Client: The target is a RelE/ParE family toxin from a Corallococcus type II toxin-antitoxin system: MSQSSARNRLVLPYRVHYAPPAWREVGRMSSEAFEALQQTLARLAERSKTHDSVAGPARHRVEGHDLELVYEKDPRASTLTLLAVTRLG

The starting binder is a nanobody: QVQLVESGGGLVQAGGSLRLSCAASGFTISDLPMAWFRRAPGKEREFVAAIEAGDGYTFYTDSVKGRFTISRDHAKNTVSLQMNSLRPEDTAVYYCATVDVALRRGYWGQGTRVTVSA

Modelled complex:
């Protein structure tokens, strides 16, 4: 039954938070862009904490959707904060 | 299945108050961030307020700060928006929403209408 539960919840090392600028953009996004953003965030939050560095904000371009996200990981707090989403087009 | 159902909208005079409620099913409300958005006639949907997963840090758009309060009731699995000092420009359909990064999905309620008369 490989497809019996499309809603299985992943266990993620990082809890994702949205800063106010990110919430503002989420409210404006197309469904396709929103889905791509969530898939990108899940991939970033899935990485093992033991290999992440403590650094300032990082940027990640969402392929095919003309979006760039700015995020920050805090391995000690187990959080990934989406600080902003910028439209590139 | 995740579902969000808003209630508590209605007609109120300027200066009045309303409390919106969002009943969540399919998840525990403290596990996901919750937000309220609104859409006035002829306008784009805009962010109003959010409460983070876990310990519940809250934040608001500037135009409602000090007048609106977002909160959670874990026993009822609801998130609420207390709206005080209402103004005609607060007239909109209000939507609650959540995002579940682990499932790569977002969820929206159907909305509840708030009308603020002068």
């Amino acid at each position: 039954m490989s497809q019996s539960s499309a809603r299985n919840r992943l266990v993620l090392p990082y809890r994702v938070h949205y800063a106010p600028p990110a919430w503002r953009e989420v409210g404006r996004m197309s469904s396709e862009a929103f889905e791509a953003l969530q898939q990108t965030l899940a991939r970033l939050a899935e990485r093992s904490k033991t290999h992440d560095s403590v650094a300032g904000p990082a940027r990640h371009r969402v392929e095919g959707h003309d979006l760039e996200l700015v995020y920050e990981k805090d391995p000690r707090a187990s959080t990934l904060t989406l600080l902003a989403v910028t439209r590139l087009g | 299945q995740v579902q969000l159902v808003e209630s508590g909208g209605g007609l109120v005079q300027a200066g009045g108050s309303l409390r919106l409620s969002c009943a969540a099913s399919g998840f525990t409300i403290s596990d996901l961030p919750m937000a309220w958005f609104r859409r006035a006639p002829g306008k784009e949907r805009e962010f109003v307020a959010a409460i983070e997963a876990g310990d519940g840090y809250t934040f608001y758009t500037d135009s409602v700060k000090g007048r609106f309060t977002i909160s959670r009731d874990h026993a009822k699995n609801t998130v609420s928006l207390q709206m005080n000092s209402l103004r005609p420009e607060d007239t909109a359909v209000y939507y609650c929403a959540t995002v579940d990064v682990a499932l790569r999905r977002g969820y929206w309620g159907q909305g509840t209408r708030v009308t603020v008369s002068a």

Where does it sit?

Consultant: Its framework, CDR1 and CDR2 surround the target's helical W23, while CDR3 reaches a hydrophobic patch at target V16, L41 and A42 and a loop carrying R9. Numbering is sequential along each chain. All structures and outcomes here are computed, with no experimental check. The parent is always the best design so far.

Client: How would you classify A to R at position 35 with V to E at 101?

Consultant: Strongly detrimental to predicted affinity. In the parent, A35 touches target W23 and V101 sits in the hydrophobic patch. The variant has no reliable placement. Burying charges is probably costly, though either substitution could be responsible.

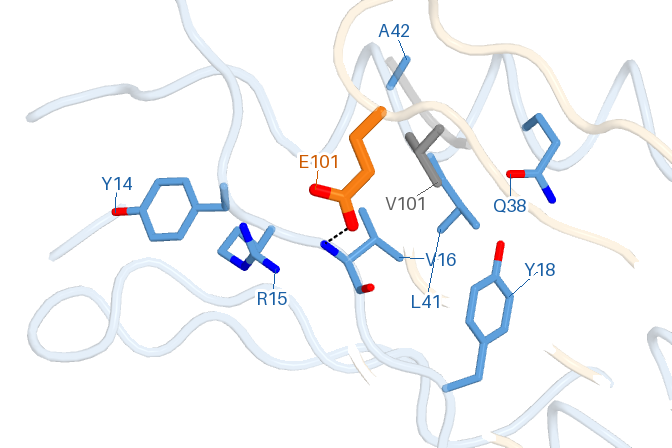
V to E at 101 near target V16, L41 and A42, with the old side chain gray, the new orange and the target blue. Dashes in these pictures mark polar contacts in a single prediction; the text counts only contacts that most of the models share.

Client: How does V to F at 101 with L to Q at 103 change binding?

Consultant: It erodes predicted binding, and no dependable complex emerges. Phenylalanine may crowd the patch that valine fits, while glutamine may lose leucine's packing against target R9.

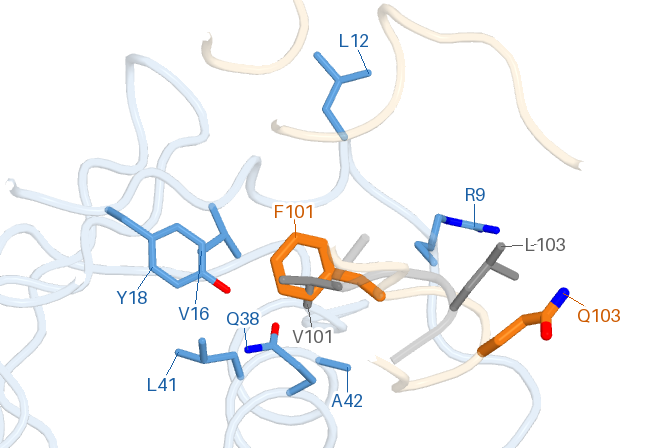
V to F at 101 and L to Q at 103, near target R9, V16 and L41.

Client: Does Y to K at 57 with F to L at 59 improve or spoil binding?

Consultant: It is predicted to improve it, and this design becomes the parent. In CDR2, neither residue at 57 holds a contact, and leucine at 59 still meets target P20. Elsewhere, binder P33, F47 and A53 gain contacts with target Y18, P20 and R15 respectively, while binder R104 leaves target A42. The nanobody may settle differently, but neither substitution can take sole credit.

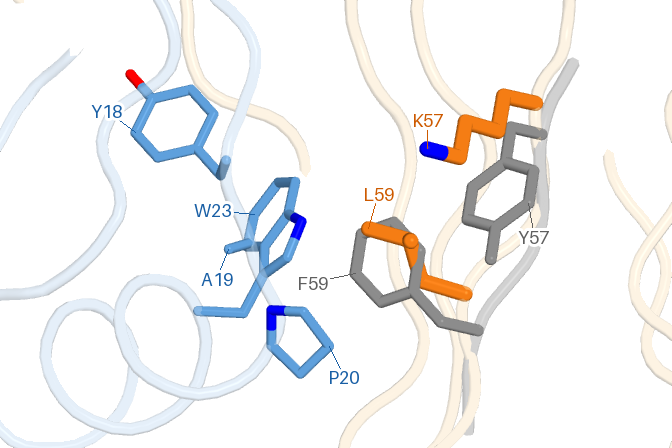
Y to K at 57 and F to L at 59, with target P20 and W23.

Client: What is the effect of G to D at 54 with L to V at 103?

Consultant: Neutral in the predictions, so the parent stays. The CDR2 aspartate forms a salt bridge with target R15, but binder A53 loses its contact there, and position 103 gives up a faint touch on target R9. Gains and losses may cancel.

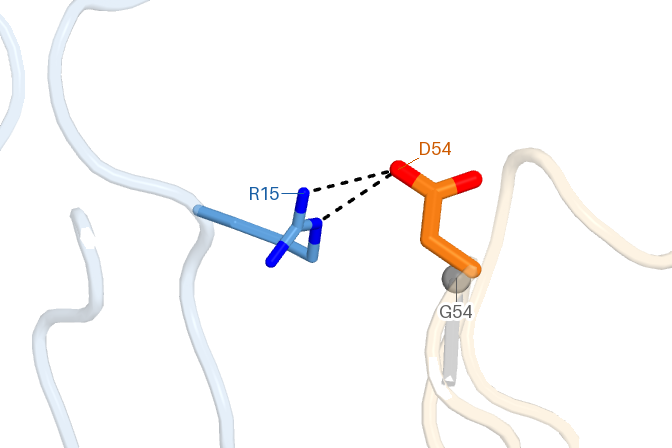
G to D at 54, beside target R15.

Client: What does D to E at 31 do?

Consultant: It leaves modelled binding about as is, and is not kept. This CDR1 aspartate grazes target R15, whereas the longer glutamate pairs with target R9. Competition from water may make that salt bridge worth little.

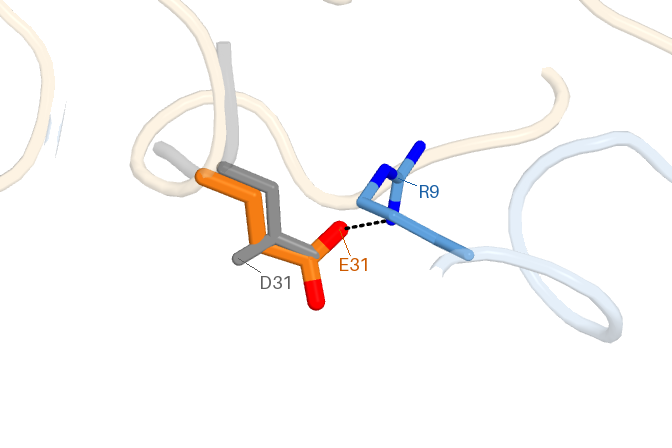
D to E at 31, beside target R9.

Client: Does L to F at 59 with R to K at 104 help or hurt?

Consultant: It hurts predicted binding. Position 59 still rests on target P20, and lysine, like arginine, lies against target Q38 and Q39. These contacts neither explain the decline nor separate the substitutions.

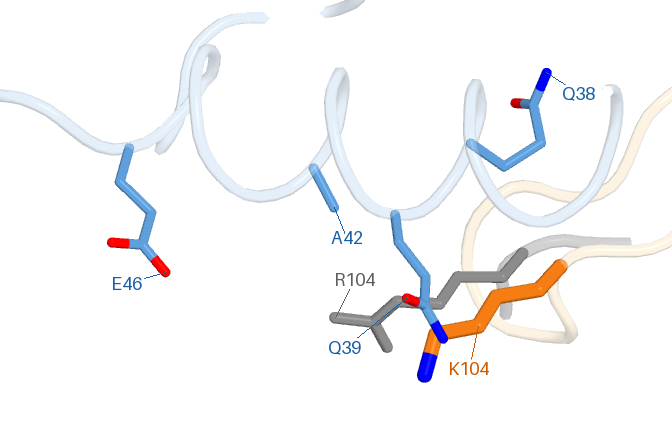
R to K at 104, with target Q38, Q39, A42 and E46.

Client: How does V to A at 99 rate?

Consultant: Strongly enhancing for predicted affinity, making this the parent. The CDR3 valine presses on target Y18, W23 and F34, whereas alanine touches Q38. Despite some losses elsewhere, binder F37, R45 and R104 gain packing on target V26, G27 and A42 respectively. Removing a branched side chain plausibly lets the surrounding surfaces fit better.

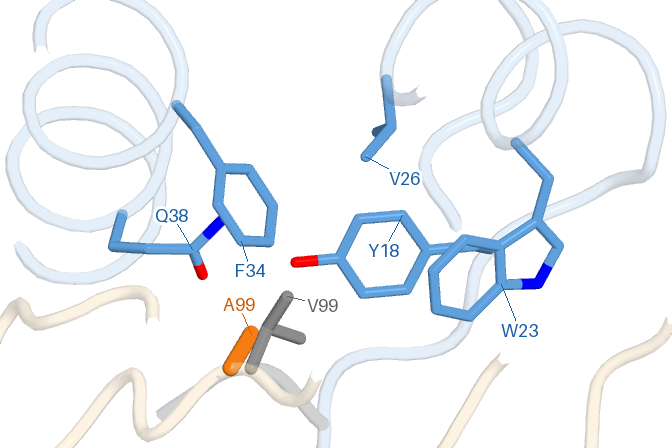
V to A at 99, among target Y18, W23, F34 and Q38.

Client: How does binding respond to A to W at 50?

Consultant: It is predicted to erode sharply. The CDR2 alanine lies against target W23, and the variant cannot be placed with confidence. There is probably no room for a second bulky ring.

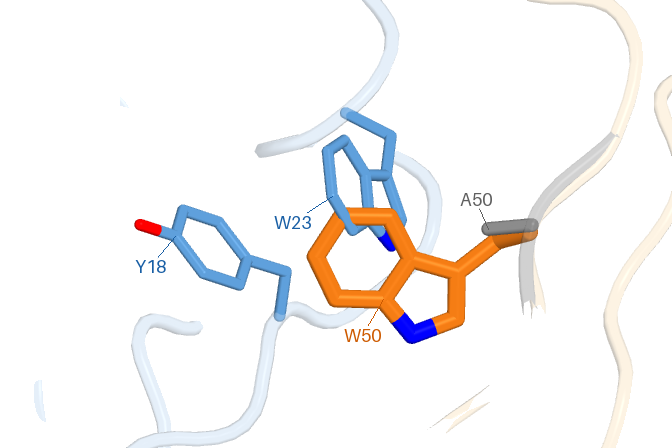
A to W at 50, overlaid on the parent's pose beside target Y18 and W23.

Client: Does A to W at 99 improve or spoil things?

Consultant: It badly spoils computed binding. Beyond alanine's contact with target Q38, tryptophan reaches Y18, W23, V26 and F34, even hydrogen bonding to Y18. But binder F37 loses target W23, R45 loses packing on target G27, and R105 loses its salt bridge to target E35. Bulk here seems to win local contacts at the wider interface's expense.

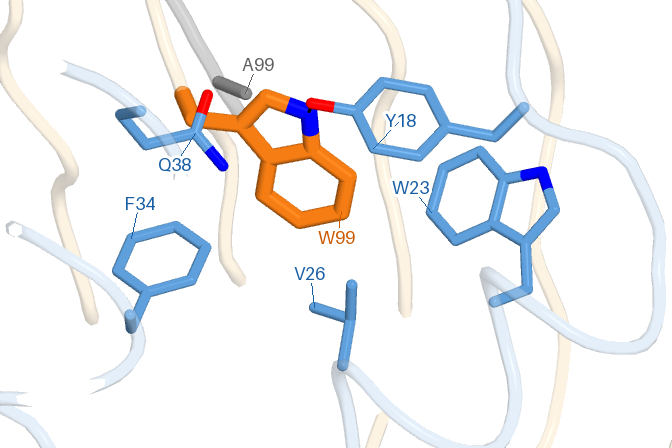
A to W at 99, among target Y18, W23, V26 and F34.

Client: How would you class D to L at 31 with V to A at 101?

Consultant: Highly detrimental, by prediction. Position 31 has no stable contact before or after. Valine at 101 nestles among target L12, V16, L41 and A42, a patch alanine only skims, and the bridge from binder R105 to target E35 disappears. An underfilled patch is the likelier cause, although the substitutions come together.

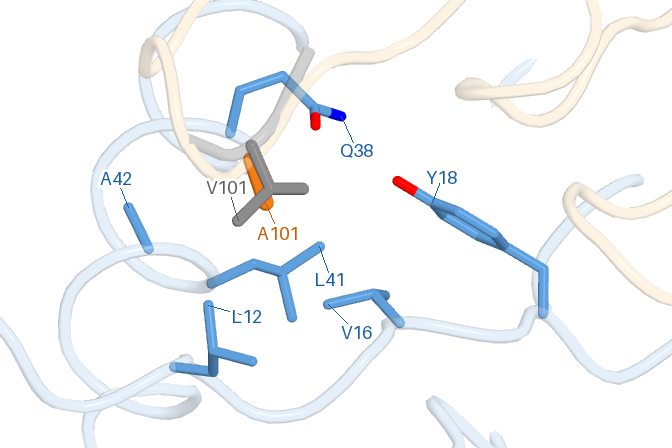
V to A at 101, among target L12, V16, L41 and A42.

Client: How does A to P at 99 change binding?

Consultant: Expected binding hardly moves, so alanine stays. Proline keeps target Q38 and adds Y18, W23 and F34, while binder R45 loses packing on target G27. Touching those aromatics is evidently tolerable, and proline's compact ring may fit where valine's branches fit less well.

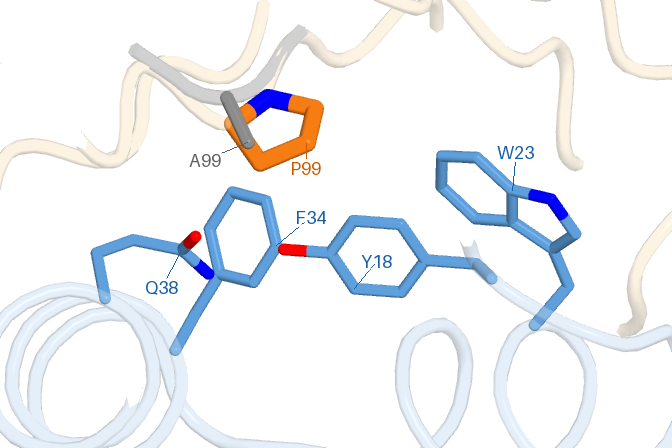
A to P at 99, among target Y18, W23, F34 and Q38.

Client: Is D to P at 100 a help or a hindrance?

Consultant: A major hindrance to predicted binding. Aspartate's salt bridge with target R9 gives way to a glancing contact with Q38. Framework residues E44 and R45 also lose their links to target R28 and G27. Both the missing charge and proline's backbone constraint could contribute.

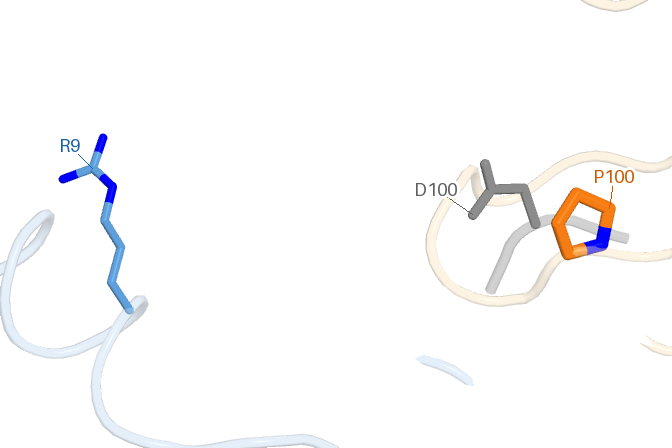
D to P at 100, beside target R9.

Client: What is the verdict on L to T at 103?

Consultant: Detrimental to modelled affinity. Leucine lies along target R9, which the shorter threonine scarcely reaches. Binder R104 also ends up near target R43, bringing like charges together. Arginine's long stem probably favors a sizeable nonpolar neighbor.

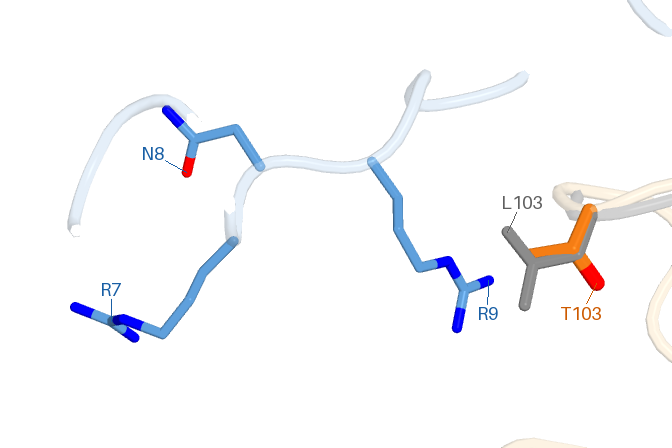
L to T at 103, beside target R7, N8 and R9.

Client: What happens with A to R at 99 and D to E at 100?

Consultant: Predicted binding falls steeply. The parent's residues meet target Q38 and R9, but the variant has no trustworthy arrangement to compare. Arginine may crowd the nearby aromatics, or the longer acid may misalign the salt bridge.

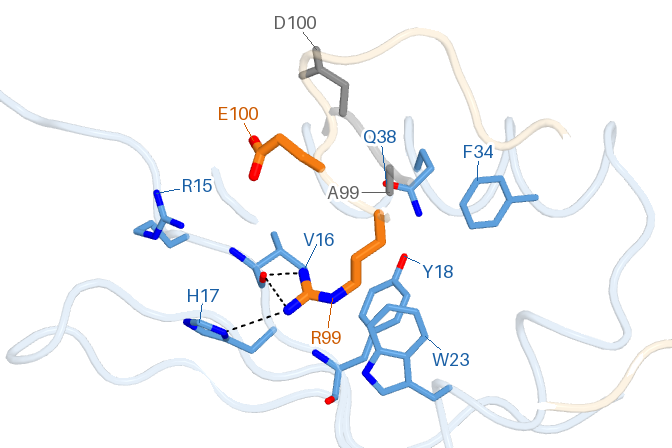
A to R at 99 and D to E at 100, with target Y18, W23, F34 and Q38.

Client: Does G to E at 106 tend to improve or spoil binding?

Consultant: It is expected to spoil it severely. This CDR3 glycine brushes target F34, E35 and Q38, and with glutamate the binder's placement becomes uncertain. A side chain may not fit against that helix, and repulsion from target E35 could add to the cost.

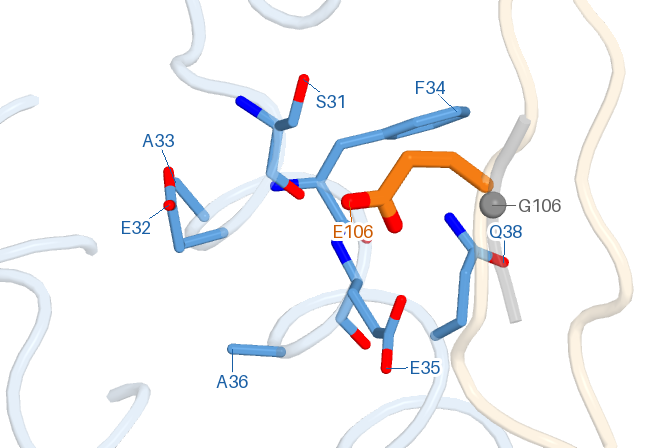
G to E at 106, overlaid on the parent's pose near target F34, E35 and Q38.

Client: How would you classify L to F at 59 alone?

Consultant: Enhancing for predicted affinity, and it becomes the parent. Both residues contact target P20, and binder R45 loses packing on target G27, so the contacts do not explain the gain. An aromatic face may suit proline better. The earlier designs changing 59 each carry another substitution and have valine at 99, so they do not isolate this effect.

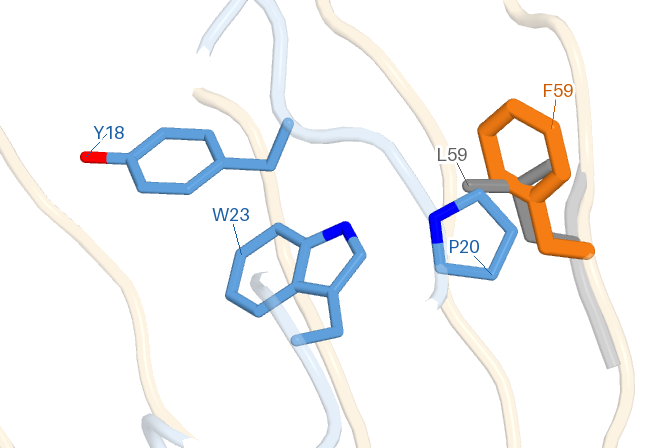
L to F at 59, near target Y18, P20 and W23.

Client: What does G to L at 106 do to binding?

Consultant: It greatly erodes it in the prediction. Leucine reaches target V26 and F34, but glycine's backbone hydrogen bond to target E35 goes, as does the one between binder A102 and target L10. With glutamate also faring badly, limited space or backbone geometry seems a better explanation than charge alone.

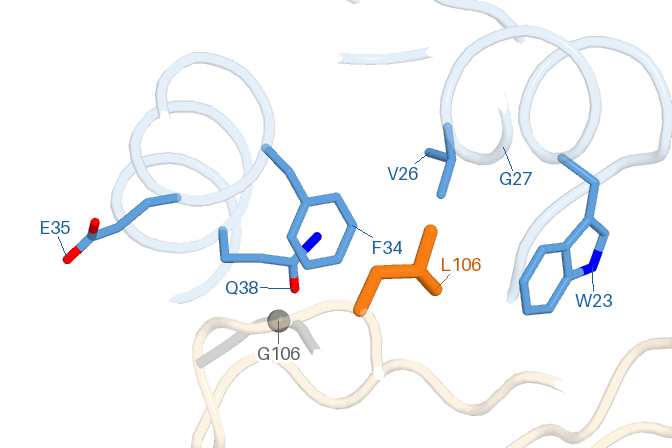
G to L at 106, near target V26, F34 and E35.

Client: Which design is best overall?

Consultant: The one carrying Y to K at 57 and V to A at 99, with phenylalanine restored at 59. Its interface is confidently modelled, and its predicted binding is far better than the starting design's: QVQLVESGGGLVQAGGSLRLSCAASGFTISDLPMAWFRRAPGKEREFVAAIEAGDGKTFYTDSVKGRFTISRDHAKNTVSLQMNSLRPEDTAVYYCATADVALRRGYWGQGTRVTVSA

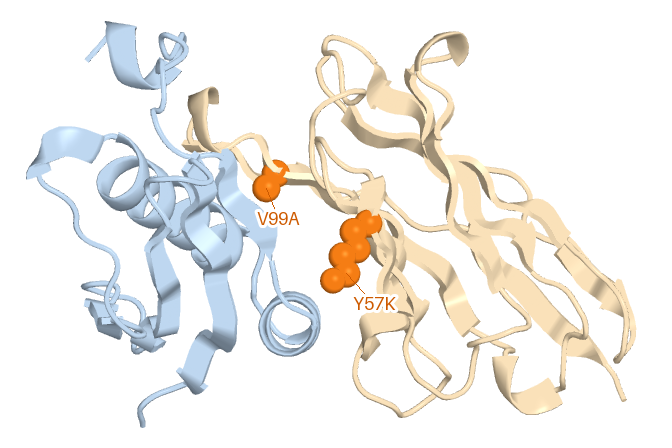
The final complex, target pale blue and binder pale orange, with binder K57 and A99 as orange spheres.

Client: So what does this target want from a binder?

Consultant: Around target W23, the predictions favor small binder residues A35 and A50, flanked by P33, F37 and F47, with F59 against target P20. In CDR3, they favor compact alanine or proline at 99, a medium hydrophobic valine at 101, and glycine at 106 beside the helix. Binder D100 and L103 give target R9 an opposite charge and a nonpolar surface, while backbone hydrogen bonds link CDR3 to target L10 and E35.

They disfavor bulk at 50, 99 and 106, proline at 100 and threonine at 103. Designs that shrink, enlarge or charge 101 also fare worse, though each carries a second substitution. Added salt bridges from 31 or 54 bring no clear predicted gain, and extra contacts are best avoided when they cost the existing fit.